Substitutions in an antibody Fv modelled against a bacterial DUF2283 domain-containing protein

The target is a bacterial DUF2283 domain-containing protein, or possibly one domain of it: METAVFKSYENGYYTFLFDNGEDMIFEEVHPRVLKQFDLKIDSSLVGKEFRVSFVEVFDDGDEDFLIYRIESLKPL

The starting Fv, numbered sequentially along each chain, is: VH: QVQLQQSGPGLVKPSQTLSLTCGISGDSKISTNDQWNWLRQSPSRGLEWLGRTFIRRRVFNDYAVSMKSRITINPDTSRNQFSLQLNSVTPEDTAVYYCARRNTDHNDKDGPGFQVWGRGTLVTVSS VL: QSVLTQPPSASGTPGQRVTISCSGSSSNSSFFSFNWYQQVPGKPPKLLIYYNYQRPSGVSDRFSGSKSGTSASLAISGLQSEDEADYYCEALDAALFEWVFGGGTKLTVL

Here is the predicted structure of the unmutated complex.
Amino acid sequence: METAVFKSYENGYYTFLFDNGEDMIFEEVHPRVLKQFDLKIDSSLVGKEFRVSFVEVFDDGDEDFLIYRIESLKPL
Amino acid sequence: QVQLQQSGPGLVKPSQTLSLTCGISGDSKISTNDQWNWLRQSPSRGLEWLGRTFIRRRVFNDYAVSMKSRITINPDTSRNQFSLQLNSVTPEDTAVYYCARRNTDHNDKDGPGFQVWGRGTLVTVSS
Amino acid sequence: QSVLTQPPSASGTPGQRVTISCSGSSSNSSFFSFNWYQQVPGKPPKLLIYYNYQRPSGVSDRFSGSKSGTSASLAISGLQSEDEADYYCEALDAALFEWVFGGGTKLTVL
């Protein structure tokens, strides 16, 4: 679990700023998370801090192309 | 090993468009998960991040707020390069311009941050 | 207004330990993870430290980073004449979501 701030959602992409100073773009979010936090629509979530867990997956079997998926968000 | 080769004119007249190109060579391609950046450096402003481009299923561009109205960064996968266009330049845009790769691979021992830089291009904006 | 503040200059003699500070604004304190760059005149910056503490391959262990609250420090032990350069801190501005650099510190080896 890492600490991050929700930055934005744009056209299927979720951007978070992590406490290591990097932003990350997530292409997938677990449906359970979206039921609790509607990152696509709820503008009040922008700038909100979360503890984030995520996994890395390879898109279409391309080992050089990583996709990140959010598994859980816990508000801080 | 990745290398960045910059090209473009070093003299631009006020109100015109500054155009630079950064070629990527070695064992990396513009279509990787890395981020491809433009920065500049001047005595009055120091080091400034201008913007980035990267490709994850589609092209992403992010620009510094101060630059958004004038800047365009475009990737070119066929030539393995990316460009900078800065419109309506003034003498305050005189600087050394750098392209740089920012690594996003969590497993890379060389770390994130701007690890690979072009050699820099001095662009003077003067009549 | 996220600004990284560094002293404009620092100095030391060969063999000494020198530190260079970097302070972020309070609006960005929770998300500052600091990188450090060395710039020799006429060349592009070179990454020295990432994630506050880590050294890339090929960077001497004489260079070390630390973080305390909203501040970071670069330390150079066993100072050598080739360490004379400009040093920049960098972090992500949490308010603007932009990478920002400190103003730089010119290190002189006396």

All structures and outcomes here reflect how a computational model sees the interface, and none comes from an experiment.

Aspartate in place of heavy Gly113, in CDR-H3, is predicted to be harmful. Neither this mutant nor the starting design is placed reliably on the target, so contacts cannot explain the result. The starting design remains the reference.

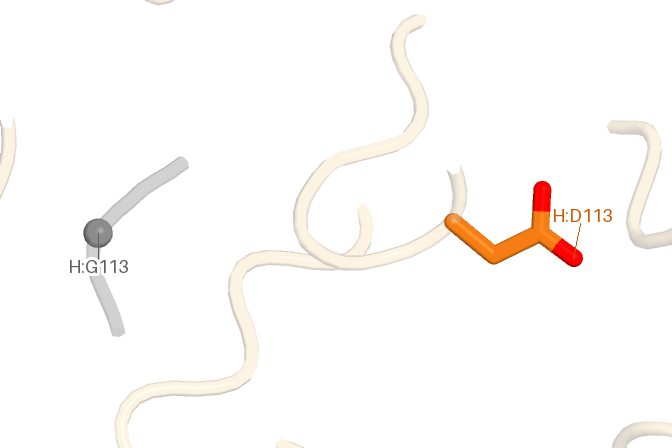
Aspartate in place of heavy Gly113, with no target residue near enough to draw; close-ups show the old side chain in gray, the new in orange and target residues in blue. These views use one predicted model apiece and draw its polar contacts as dashes; the discussion ignores those that don't recur across predictions.

With leucine in place of light Phe31, in CDR-L1, the modelled interaction gets weaker. The side chain stays hydrophobic but loses its ring, and the position of the Fv remains too uncertain to say why that matters.

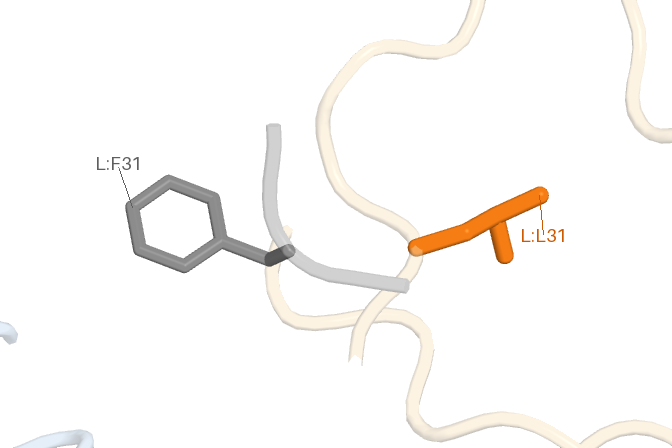
Leucine in place of light Phe31, with no target residue within drawing range.

Aspartate in place of heavy Arg52, in CDR-H2, is predicted to be harmful. No dependable contacts are available for either residue, although a charge reversal from positive to negative plausibly suits this acidic target poorly.

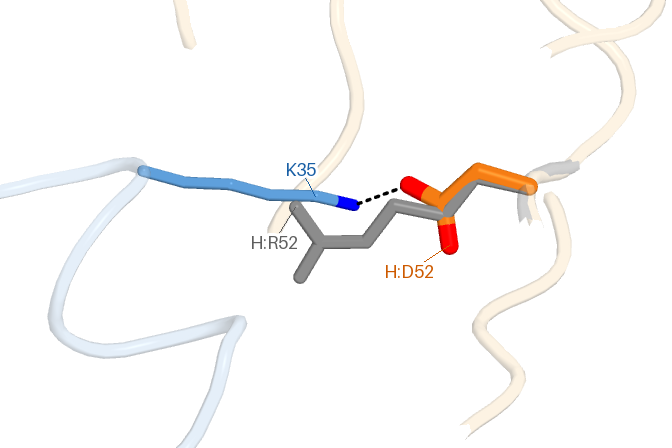
Aspartate in place of heavy Arg52, with target Lys35.

When aspartate stands in place of light Ser33, in CDR-L1, the modelled interaction weakens. The mutant adds negative charge and, like the reference, has no well-defined binding mode.

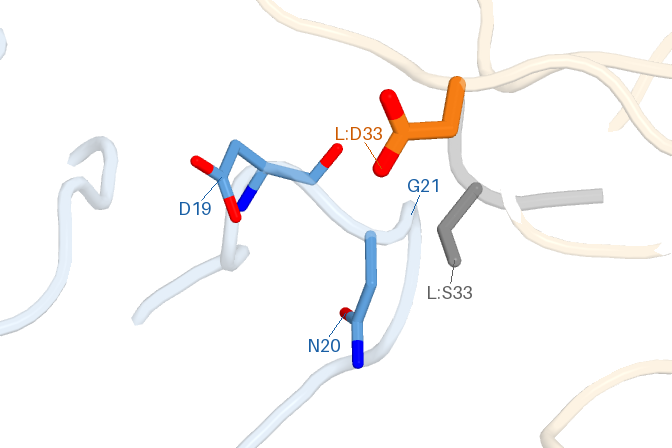
Aspartate in place of light Ser33, with target Asp19, Asn20 and Gly21.

Leucine in place of light Ser33 is predicted to be harmful, and the placement is still unresolved. Since charged and hydrophobic replacements both fare worse, serine's small size or its hydroxyl may matter.

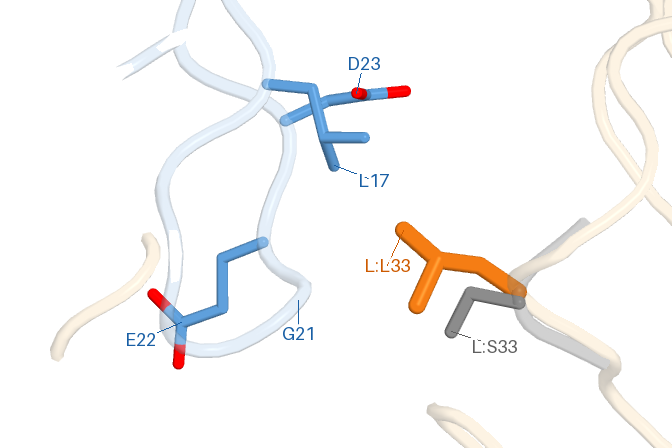
Leucine in place of light Ser33, with target Leu17, Gly21, Glu22 and Asp23.

Valine in place of light Phe97, in CDR-L3, is predicted to be helpful. The Fv now adopts a defined position, with the valine resting against Lys7 on a target strand. A smaller hydrophobic side chain may let the loop seat more easily. This mutant becomes the reference.

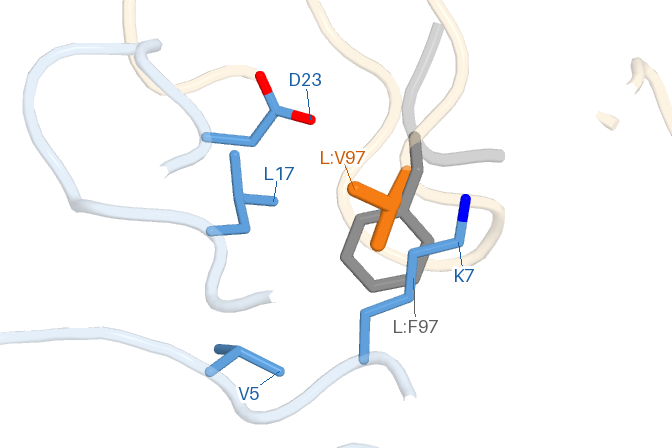
Valine in place of light Phe97, with target Val5, Lys7, Leu17 and Asp23.

With tryptophan in place of heavy Phe60, in CDR-H2, the modelled interaction gets much weaker. The phenylalanine lies against target Glu10, Tyr13 and Ile25, whereas the mutant can no longer be placed reliably. This patch appears to accommodate a single ring better than the bulkier indole.

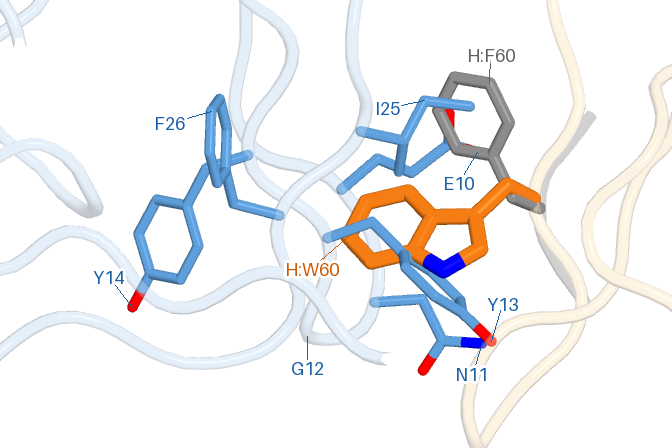
Tryptophan in place of heavy Phe60, with target residues including Glu10, Tyr13 and Ile25.

Tyrosine in place of heavy Asp105, in CDR-H3, strengthens the modelled interaction. The aspartate only grazes target Glu22 and Tyr68, while the tyrosine hydrogen-bonds to Glu2 and lies against it, Asn20, Met24 and Phe54. Removing a negative charge near glutamate and adding a broad ring may both contribute.

CDR-H2 also shifts. Heavy Arg56 gains a hydrogen bond to the target Ile25 backbone and contact with Tyr68, and heavy Arg57 meets target Glu27. In exchange, heavy Phe54, Arg56 and Arg58 give up interactions with target Tyr13 or Asn11. The mutant, which keeps light Val97, is the new reference.

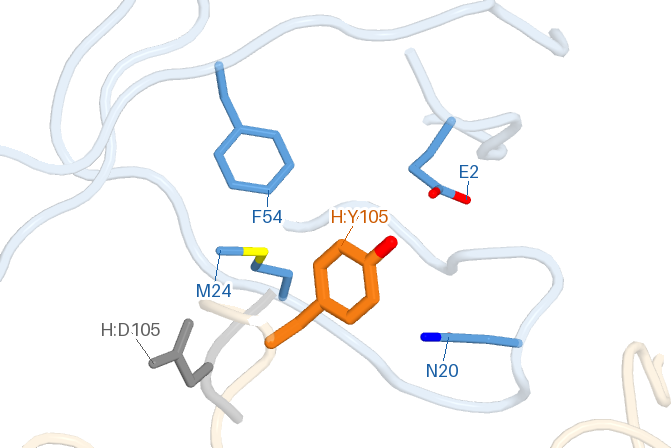
Tyrosine in place of heavy Asp105, with target Glu2, Asn20, Met24 and Phe54.

Valine in place of light Tyr51, in CDR-L2, is predicted to be harmless, with no clear gain. Valine keeps the tyrosine's contact with target Asn20 but loses its packing and hydrogen bond with Asp19. The bond from heavy Asn33 to the target Leu66 backbone also disappears. Both bonds seem dispensable here, but the reference keeps tyrosine.

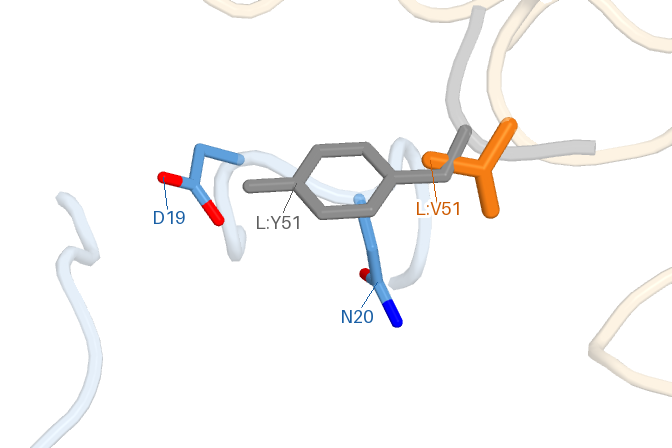
Valine in place of light Tyr51, with target Asp19 and Asn20.

Leucine in place of heavy Gly113 is predicted to be very harmful. The glycine's backbone hydrogen-bonds to target Glu22, and with leucine the whole complex becomes uncertain. Given the earlier aspartate result, this position may lack room for a side chain or need a backbone shape that favors glycine.

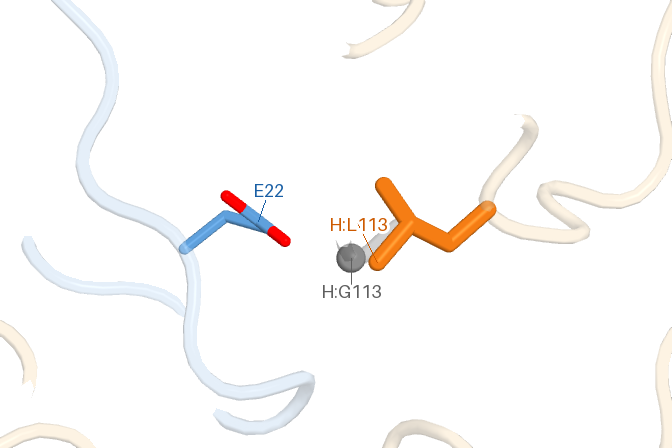
Leucine in place of heavy Gly113, with target Glu22.

The modelled interaction gets weaker with glutamate in place of heavy Asn33, in CDR-H1. Asparagine sits against target Leu66 and hydrogen-bonds to its backbone, whereas the longer, charged glutamate, which lacks a side-chain donor, merely brushes Leu66 and Tyr68. The backbone of heavy Arg58 gains a bond to target Tyr13, but heavy Arg57, His106 and Gly113 lose interactions with target Glu27, Glu56 and Glu22, respectively.

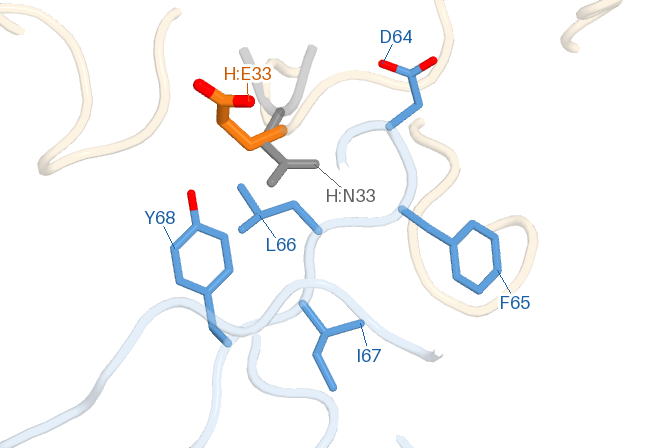
Glutamate in place of heavy Asn33, with target Asp64 through Tyr68.

For tyrosine in place of heavy His106, in CDR-H3, the predicted effect is harmful. Histidine nestles against target Glu56 and Tyr68, but tyrosine finds no lasting partner, perhaps because its larger ring fits poorly. Hydrogen bonds also vanish from heavy Gly113 to target Glu22, light Tyr51 to target Asp19, and light Trp99 to the target Gly21 backbone.

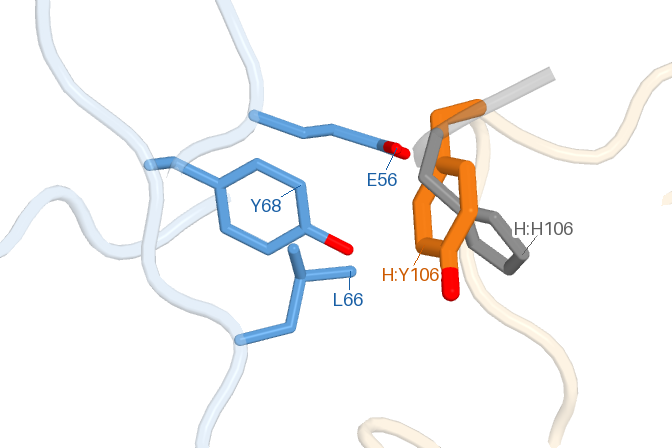
Tyrosine in place of heavy His106, with target Glu56, Leu66 and Tyr68.

Valine in place of light Leu92, in CDR-L3, is predicted to be helpful. Both residues touch target Leu17 and Gly21, so the shorter side chain may act by letting neighboring loops settle differently. Heavy Pro112 gains contact with target Asn20, and light Phe31 with target Thr3 and Ala4. Meanwhile, heavy Tyr105 leaves target Met24 and Phe54, and light Ser33 stops packing against target Asn20. The substitution joins the reference.

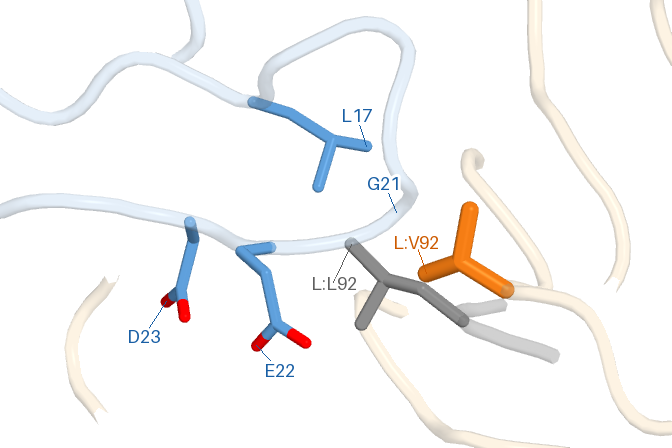
Valine in place of light Leu92, with target Leu17, Gly21, Glu22 and Asp23.

With arginine in place of heavy Lys109, in CDR-H3, the modelled interaction gets weaker. Neither residue touches the target consistently, so the effect is probably indirect. Heavy Tyr105 regains target Met24 and light Ser33 regains target Asn20, but hydrogen bonds are lost from heavy Asn33 to the target Leu66 backbone and between the backbones of light Ser33 and target Asp19.

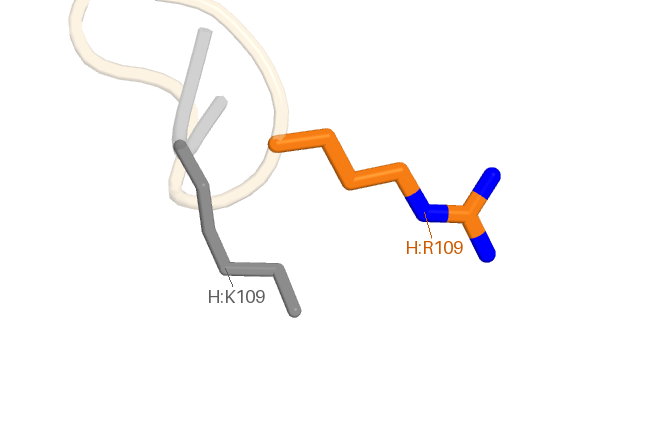
Arginine in place of heavy Lys109, with no target residue close enough to show.

Phenylalanine in place of light Val97, a return to the starting residue, is predicted to be very harmful. The valine by now rests on target Asp23, while the ring reaches Val5, Lys7 and Leu17. That wider contact appears to displace the Fv, bringing like charges together: heavy Arg52 near target Lys7, and heavy Asp62 near target Asp23. Heavy Arg56 switches its hydrogen bond from the backbone of target Ile25 to that of Leu66, heavy Asn33 loses its bond to Leu66, and heavy Arg57 leaves target Glu27.

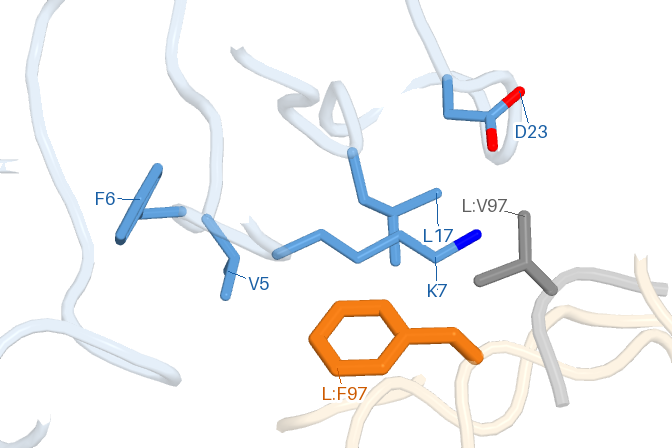
Phenylalanine in place of light Val97, with target Val5, Phe6, Lys7, Leu17 and Asp23.

The best design carries heavy Tyr105, light Val92 and light Val97. Its predicted interaction is much stronger than that of the starting design, although the modelled interface is only moderately certain.

Its sequence is: VH: QVQLQQSGPGLVKPSQTLSLTCGISGDSKISTNDQWNWLRQSPSRGLEWLGRTFIRRRVFNDYAVSMKSRITINPDTSRNQFSLQLNSVTPEDTAVYYCARRNTYHNDKDGPGFQVWGRGTLVTVSS VL: QSVLTQPPSASGTPGQRVTISCSGSSSNSSFFSFNWYQQVPGKPPKLLIYYNYQRPSGVSDRFSGSKSGTSASLAISGLQSEDEADYYCEAVDAALVEWVFGGGTKLTVL

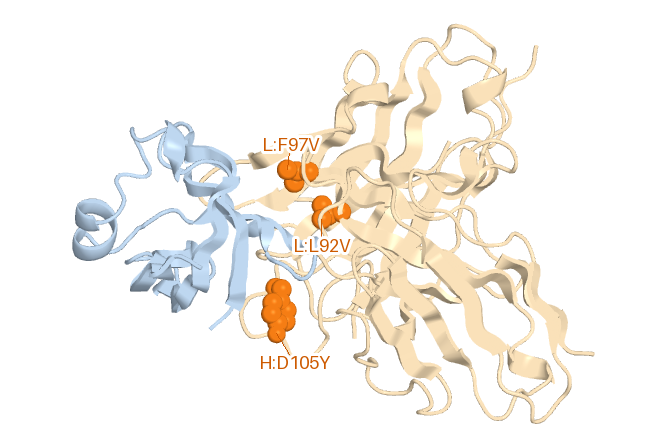
The final complex, with the target in pale blue, the Fv in pale orange and the side chains that differ from the start as orange spheres.

The predictions favor positive charge facing this target's acidic residues. Heavy Arg52 pairs with target Asp23, heavy Arg56 with Glu27, heavy Arg57 with Glu28 and Asp59, and heavy Arg102 with Glu22, although only Arg52 is tested by substitution. They also favor particular rings: heavy Phe60 on target Tyr13 and Ile25, heavy Tyr105 on Glu2, heavy His106 on Phe54, Glu56 and Tyr68, and light Phe31 across Thr3 to Val5.

Small residues are preferred for close approaches, with heavy Asn33 bonding to the target Leu66 backbone, heavy Gly113 to target Glu22, and light Ser33 to the backbone of the target's Asp19–Asn20 loop. Compact valines suit light positions 92 and 97, beside target Leu17, Gly21 and Asp23, while light position 51 tolerates tyrosine or valine. The predictions argue against adding acidic side chains at the positions tried, against extra bulk at heavy positions 60, 106 and 113 or light positions 33 and 97, and against arginine at heavy position 109.